Substitutions in a minibinder against an MmcQ/YjbR family protein

The binder covered a surface of β-strands, loops and short helices on an MmcQ/YjbR family DNA-binding protein from Planctomycetota, where arginines and histidines lay among aromatic and aliphatic side chains. All structures and binding effects described here were computed, and none was measured.

Target sequence: MSPSAYRKLALALPETIEHEHMGHPDFRVGGRIFATLRPDAGLGMVRLFPAQQAEFVTQAPKVFSPVPGGWGQRGATYILLKPARAASVKAALLTAWLNTAPAKLIKKFQSGQ

Starting binder sequence: SLEEKLEKLMKEILNETDDPEDALDIFFTEAPWEVGLEGLSKEEREEIDKFFDELAEELRRIIEERKKKKKKKQ

In silico complex, binder last:
């Protein structure tokens, strides 16, 4: 998928705000970063719990990989965008959003189902 | 050097935000690119991990200090 498609999927999540620092897009909910994008590298990055990360990497190892070393152990997970399918990226972005969003917002999101 | 890259990154972050929690989030998301984690030796990876843990602990101290100040101000 394209970097712009990734950006659109991230911003579709409730109350997600795009910020930029040092020239690089980040995506925030409740003032906290859950995802970033590097268009020039064709990479996204999401913050996942270790068990979640393992599941995404196992199911799509060409798309998801841990950031090297202690960063990956803390849940930082690369998304290689070019081979990535929208459904997989949407699931990863939603998972990262749910890990980061304020509890009140998550409750509102889930009750609208 | 790793120390020089970390000093440069922290200066840039602190120019963009005065919120310790925001600074920690930016550091976590920018360090892979600004420092280049793939090129680090095992010792350098341990050093940056320690640096991050120290930043996170400093954030905890600042938050507790702010809570104490709010309690004292009427």
């Amino acid at each position: 998928m394209s970097p712009s498609a990734y950006r659109k999927l991230a911003l579709a999540l409730p109350e997600t705000i795009e910020h930029e620092h040092m020239g690089h897009p980040d995506f925030r909910v409740g003032g906290r970063i859950f995802a970033t994008l590097r268009p020039d590298a064709g990479l996204g990055m999401v913050r996942l719990f270790p068990a979640q990360q393992a599941e995404f990497v196992t199911q799509a190892p060409k798309v998801f990989s841990p950031v090297p070393g202690g960063w990956g152990q803390r849940g930082a997970t690369y998304i290689l965008l070019k081979p990535a399918r929208a459904a997989s990226v949407k699931a990863a972005l939603l998972t990262a959003w749910l890990n980061t969003a304020p509890a009140k917002l998550i409750k509102k999101f889930q009750s609208g189902q | 050097s790793l120390e020089e890259k970390l000093e440069k990154l922290m200066k840039e972050i602190l120019n963009e935000t005065d919120d310790p929690e925001d600074a920690l989030d930016i550091f976590f998301t920018e360090a892979p690119w600004e420092v280049g984690l793939e090129g680090l030796s095992k010792e350098e990876r341990e050093e940056i991990d320690k640096f991050f843990d120290e930043l996170a602990e400093e954030l905890r101290r600042i938050i507790e200090e702010r809570k104490k100040k709010k309690k004292k101000k009427q």

The binder had 74 residues in three helices, the second of which made most of the contacts. Each variant was made from the best design so far, called the template, and compared with it. Substituted residues always belong to the binder.

(1) Arginine was put in place of Glu21 in helix 2, which formed a salt bridge with target Arg32, and alanine in place of loop residue Glu38, which lay against target Pro68. With these substitutions, the binder was predicted to grip the target far worse. No reliable binding arrangement emerged. Repulsion between the new arginine and target Arg32 was a plausible cause, although the alanine may have contributed.

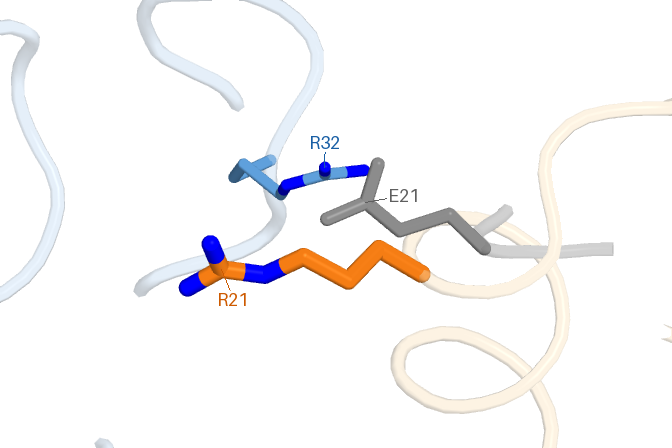
Arginine in place of Glu21 near target Arg32, with the old side chain gray, the new one orange and target residues blue. Each close-up shows one of several predicted models, with close polar atoms joined by dashes; the text goes by what most predictions agree on, which may be fewer bonds.

(2) Methionine went in place of Trp33 in helix 2, whose ring touched target Arg38, Ala41, Leu43 and Tyr78. The predicted effect on affinity was strongly detrimental, and the binder could not be placed with confidence. A thin, flexible side chain probably could not cover the patch spanned by the broad indole ring.

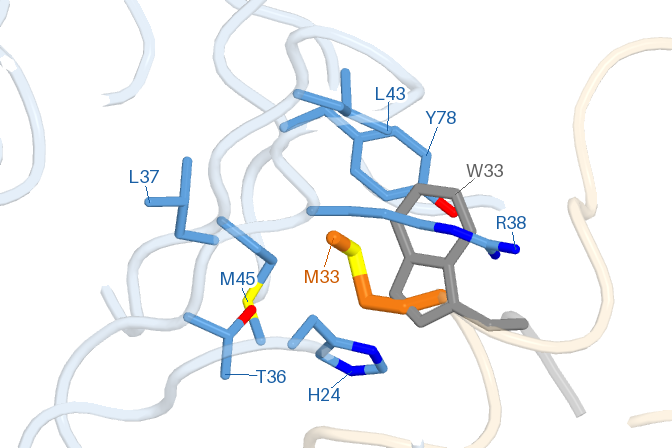
Methionine in place of Trp33, with target residues including Arg38, Leu43 and Tyr78.

(3) Phenylalanine was introduced in place of Thr29 in helix 2, which rested on target Thr36 and Met45. In this variant, the modelled interaction was strengthened. The ring kept those contacts and reached target Ile33 and Val46, while binder Pro32 and Trp33 also met target Met45. Fuller coverage of these largely nonpolar strand residues apparently outweighed a lost salt bridge between binder Asp25 and target Arg47. This variant became the template.

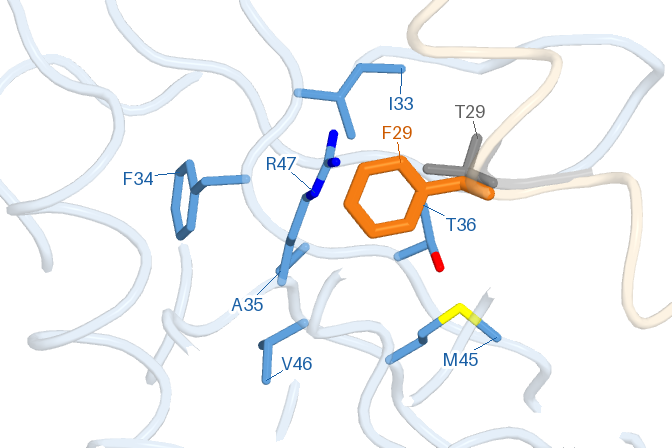
Phenylalanine in place of Thr29, with target Ile33, Thr36, Met45 and Val46.

(4) Tryptophan was tried in place of Leu37, a loop residue touching target Trp71. Incorporating it was predicted to reduce affinity. The new ring lay against target Val67, Pro68 and Trp71 and hydrogen-bonded to the Pro68 backbone, but binder Glu21 and Glu34 lost packing against target Arg32 and Met22, respectively. The added bulk may have shifted the binder, offsetting the local gain.

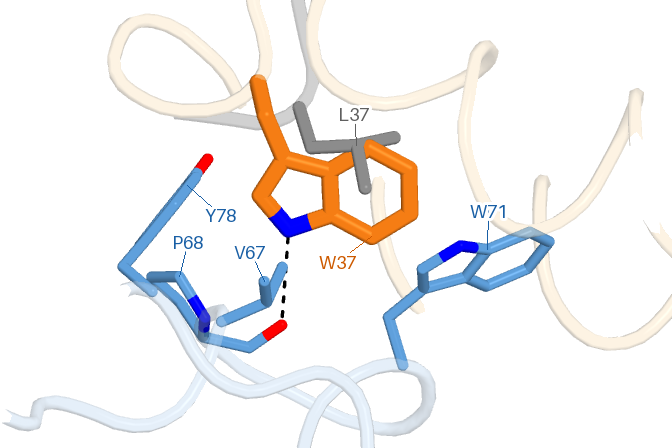
Tryptophan in place of Leu37, with target Val67, Pro68 and Trp71.

(5) Serine was put in place of Asp25 in helix 2, which paired with target Arg32 and touched target Ile33. With serine, the binder was expected to hold the target less well. The short, neutral side chain only grazed Ile33, and binder Glu30 lost its hydrogen bonds to target His21 and His24. The carboxylate had probably helped to position the helix through its salt bridge.

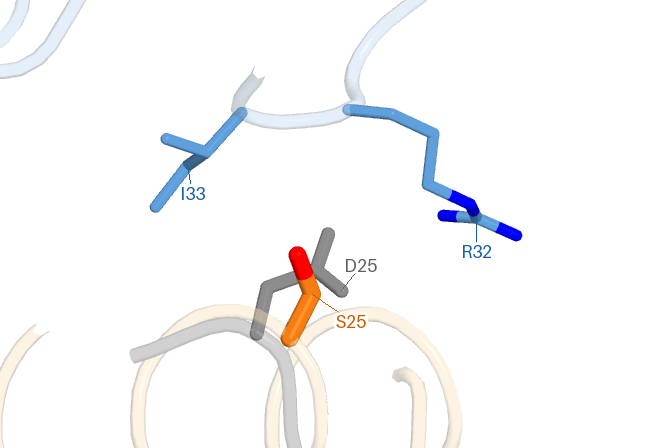
Serine in place of Asp25, with target Arg32 and Ile33.

(6) Glutamine went in place of Glu21, the partner of target Arg32, and isoleucine in place of Glu38, beside target Pro68. The computed effect on affinity was detrimental. Glutamine still lay against Arg32 but could not form the salt bridge, and isoleucine scarcely reached Pro68. As in variant 1, a preference for an acid at position 21 was plausible but could not be separated from the change at 38.

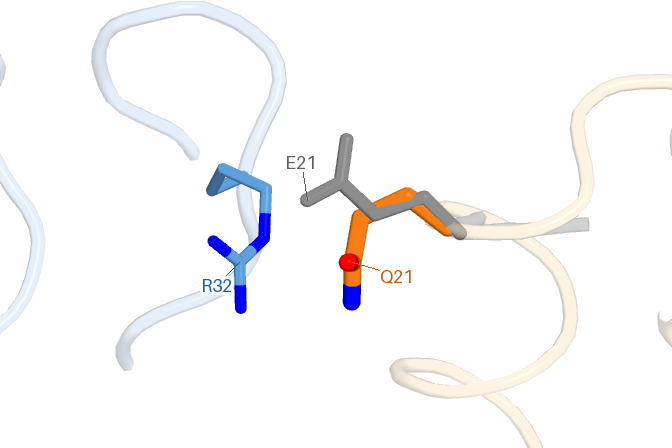
Glutamine in place of Glu21, with target Arg32.

(7) In helix 3, glutamate was placed at Asp49, which formed a salt bridge with target Arg74, and methionine at Phe52, which touched target Trp71 and Arg74. In this variant, the predicted interaction was weakened. The glutamate turned toward target Gly69 and hydrogen-bonded to the Gly70 backbone, while the methionine retained only Trp71. Binder Phe28 also lost contact with Arg74, so a looser hold on that arginine may explain the result.

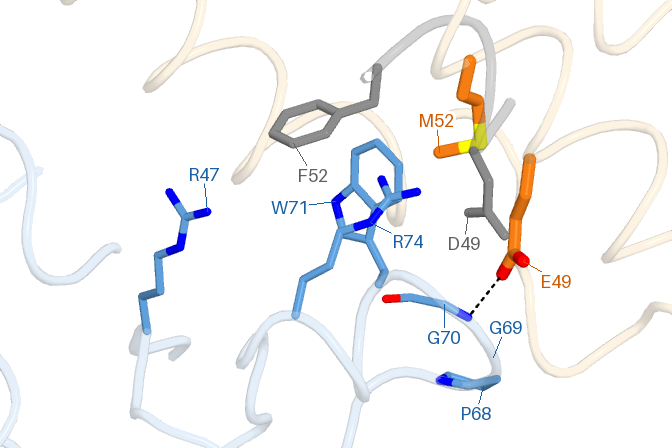
Glutamate in place of Asp49 and methionine in place of Phe52, with target Gly69, Gly70, Trp71 and Arg74.

(8) Leucine was introduced in place of Asp22 in helix 2, which formed a salt bridge with target Arg28. This substitution was predicted to lower affinity. The binder settled in a different orientation, with the leucine against target Pro68 and Tyr78. In this template, exchanging a charge pair for an exposed nonpolar group may have favored a competing arrangement.

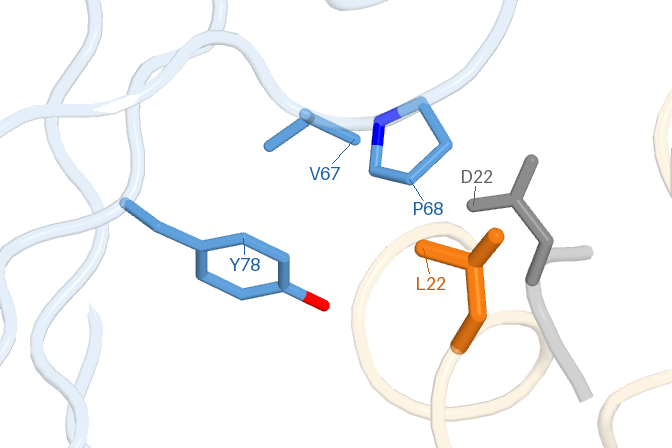
Leucine in place of Asp22, with the old binder laid onto the new pose beside target Val67, Pro68 and Tyr78.

(9) Arginine alone was put in place of Glu38, the loop residue against target Pro68. With arginine, the modelled binder gripped the target worse. The new side chain left Pro68 and merely brushed target Leu43, and binder Glu34 lost contact with target Met22. A positive charge may have suited this arginine-rich surface poorly, and the result suggested that position 38 could also have mattered in variants 1 and 6.

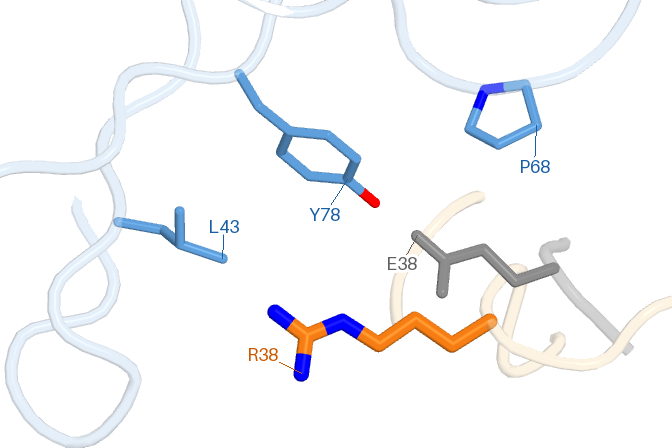
Arginine in place of Glu38, with target Leu43, Pro68 and Tyr78.

(10) Leucines went in place of Glu16 in helix 1 and Glu30 in helix 2. Glu16 had hydrogen-bonded to the backbone of target Met22, while Glu30 had hydrogen-bonded to target His21 and His24 and paired with target Arg38. The expected effect on affinity was unfavorable. Both leucines touched His21, and Leu30 also touched His24, but the polar bonds were gone, as was the salt bridge from binder Glu21 to target Arg32. Nonpolar contact seemed a poor replacement at this polar site.

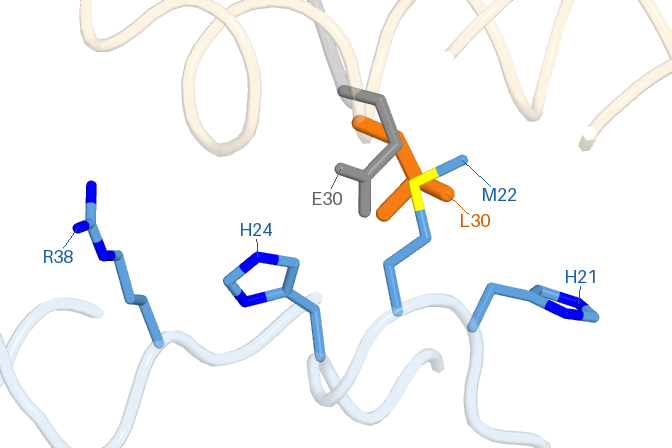
Leucine in place of Glu30, with target His21, Met22, His24 and Arg38.

(11) Alanine was put in place of Phe28, aspartate in place of Glu34 and valine in place of Ile48. Phe28, in helix 2, had lain among target Arg47, Trp71, Arg74 and Ala76; Glu34 had touched target Met22, and Ile48 target Trp71. In this variant, the computed interaction was weakened. Asp34 and Val48 kept their partners, and Asp34 added a hydrogen bond to target His24, but Ala28 made only glancing contacts. Loss of the aromatic ring was the likeliest cause, though it was not tested alone.

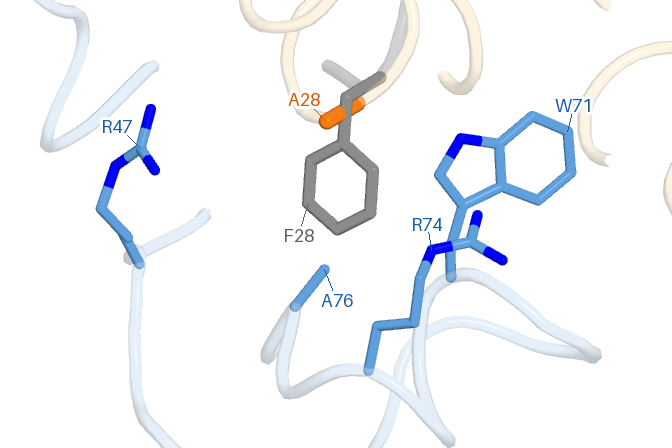
Alanine in place of Phe28, with target Arg47, Trp71, Arg74 and Ala76.

(12) Tryptophan went in place of Phe28, at the same site beside target Trp71 and Arg74, and valine in place of Ile63, which made no lasting target contact. Incorporating the pair was predicted to reduce affinity. Trp28 touched target Arg47, Gly75 and Ala76 but no longer packed against Trp71 or Arg74, and Val63 stayed off the interface. The larger ring probably fitted less well, although an effect of valine on the binder's fold remained possible.

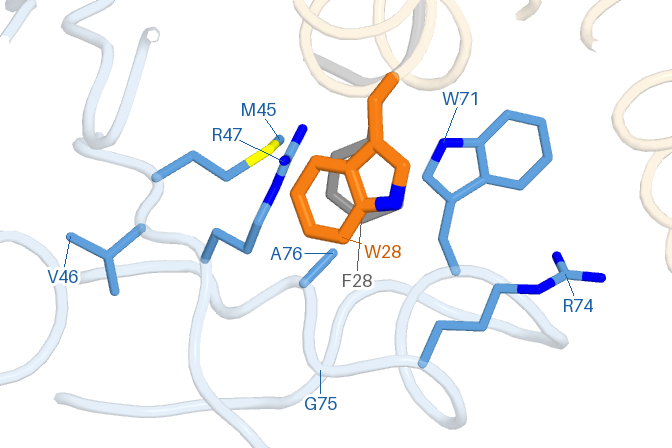
Tryptophan in place of Phe28, with target residues including Arg47, Trp71, Arg74, Gly75 and Ala76.

(13) Leucine was introduced in place of Phe29, which covered target Ile33, Thr36, Met45 and Val46, and lysine in place of Glu30, which bonded to target His21, His24 and Arg38. With these substitutions, the binder was predicted to hold the target less tightly. Leu29 touched target Ile33, Phe34, Met45 and Arg47. Lys30 hydrogen-bonded to the histidine backbones and paired with target Asp26 instead of Arg38. Both residues thus found partners, and the contacts did not clearly explain the decline.

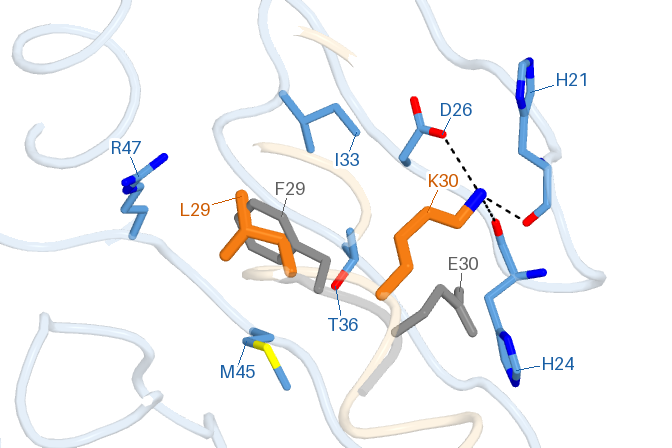
Leucine in place of Phe29 and lysine in place of Glu30, with target His21, His24, Asp26, Ile33 and Met45.

(14) Alanine was put in place of Phe29, valine in place of Leu37 and lysine in place of Glu38. The old residues had touched the target's strands around Met45, its Trp71 and its Pro68, respectively. The predicted effect on affinity was severely detrimental, and no dependable complex was obtained. Removing the ring and reversing the charge at 38 were both plausible causes, given variants 3 and 9, while the valine's role was unresolved.

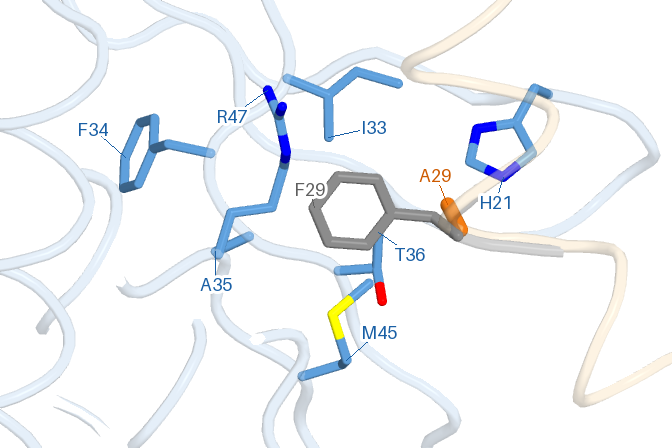
Alanine in place of Phe29, with target residues including Ile33, Thr36 and Met45.

(15) Methionine went in place of Glu16, phenylalanine in place of Ile48 and tryptophan in place of Asp53. Glu16 had hydrogen-bonded to target Met22, Ile48 had touched target Trp71, and Asp53, in helix 3, had paired with target Arg74. In this variant, the modelled interaction was weakened. Each new side chain packed against the same partner, but the hydrogen bond and salt bridge disappeared. Their loss may have outweighed any benefit from added bulk.

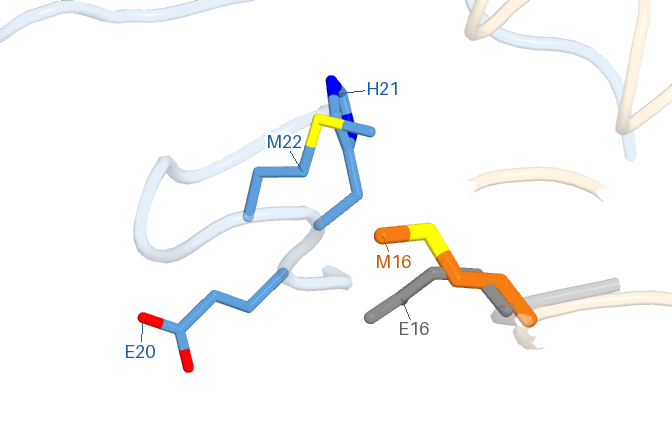
Methionine in place of Glu16, with target Glu20, His21 and Met22.

(16) Valine was put in place of Leu37, against target Trp71, and glutamate in place of Asp53, the partner of target Arg74. Incorporating both was predicted to boost affinity. Val37 touched target Pro68 as well as Trp71, and Glu53 kept the salt bridge while also lying along Arg74. Binder Val35 gained contact with Trp71, although binder Phe27 lost it. A compact loop residue and a longer acid may each have improved the fit, but neither was tested alone. This variant became the template.

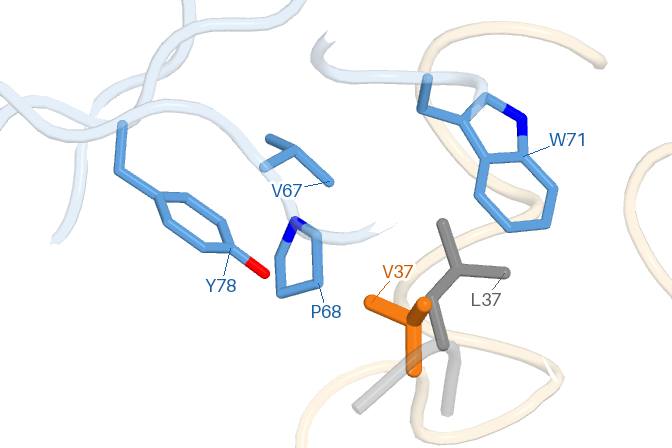
Valine in place of Leu37, with target Val67, Pro68, Trp71 and Tyr78.

(17) Leucine went in place of Asp22, alanine in place of Glu34 and glutamine in place of Arg45. In the template, Asp22 paired with target Arg28, Glu34 had no persistent target contact, and Arg45, in helix 3, touched target Pro68 and Gly69. With these substitutions, the binder was predicted to grip the target better. Leu22 lay against target Arg28 and Ile33, Ala34 stayed clear of the target, and Gln45 only skimmed its loop. Binder Phe29 gained target Phe34, while binder Asp49 lost its salt bridge to target Arg74. Since leucine alone had fared worse in variant 8, its value probably depended on the other substitutions present. This variant was carried forward.

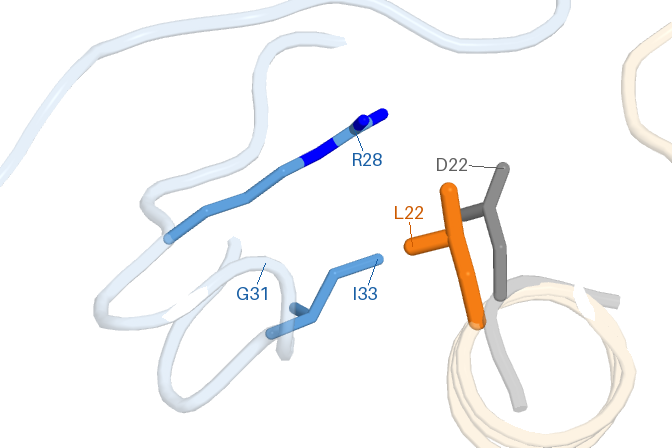
Leucine in place of Asp22, with target Arg28, Gly31 and Ile33.

Variant 17 was the best design overall, with a confidently modelled interface and predicted binding far better than that of the starting design. It carried Leu22, Phe29, Ala34, Val37, Gln45 and Glu53.

Final binder sequence: SLEEKLEKLMKEILNETDDPELALDIFFFEAPWAVGVEGLSKEEQEEIDKFFEELAEELRRIIEERKKKKKKKQ

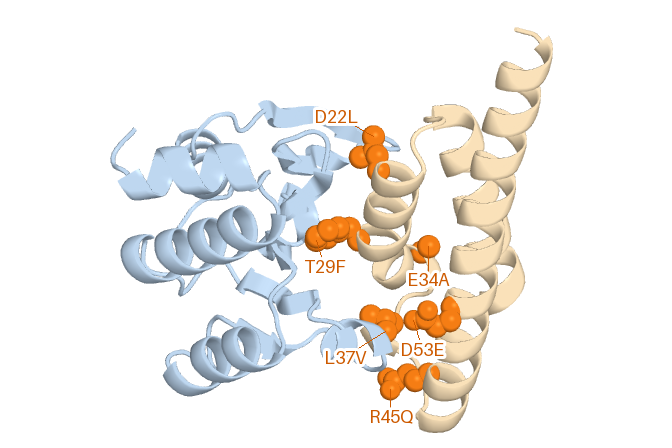
The final complex, with the target pale blue, the binder pale orange and side chains differing from the start shown as orange spheres.

The predictions favored an aromatic core on binder helix 2: phenylalanine at 28 beside target Trp71 and Arg74, phenylalanine at 29 over target Ile33 and Met45, and tryptophan at 33 against target Leu43 and Tyr78. Around it they favored acids, with binder Glu21 and Asp25 facing target Arg32, Glu30 facing target His21, His24 and Arg38, and Glu53 facing target Arg74. Binder Glu38 was best retained beside target Pro68, with a compact aliphatic residue at 37 and Ile48 and Phe52 against target Trp71. Leucine at 22 was favored only alongside other substitutions. The predictions argued against shrinking the core aromatics, placing tryptophan at 28 or 37, and neutralizing or reversing the acids at 21, 25, 30, 38 and 53, although several of these changes were tested only in combination.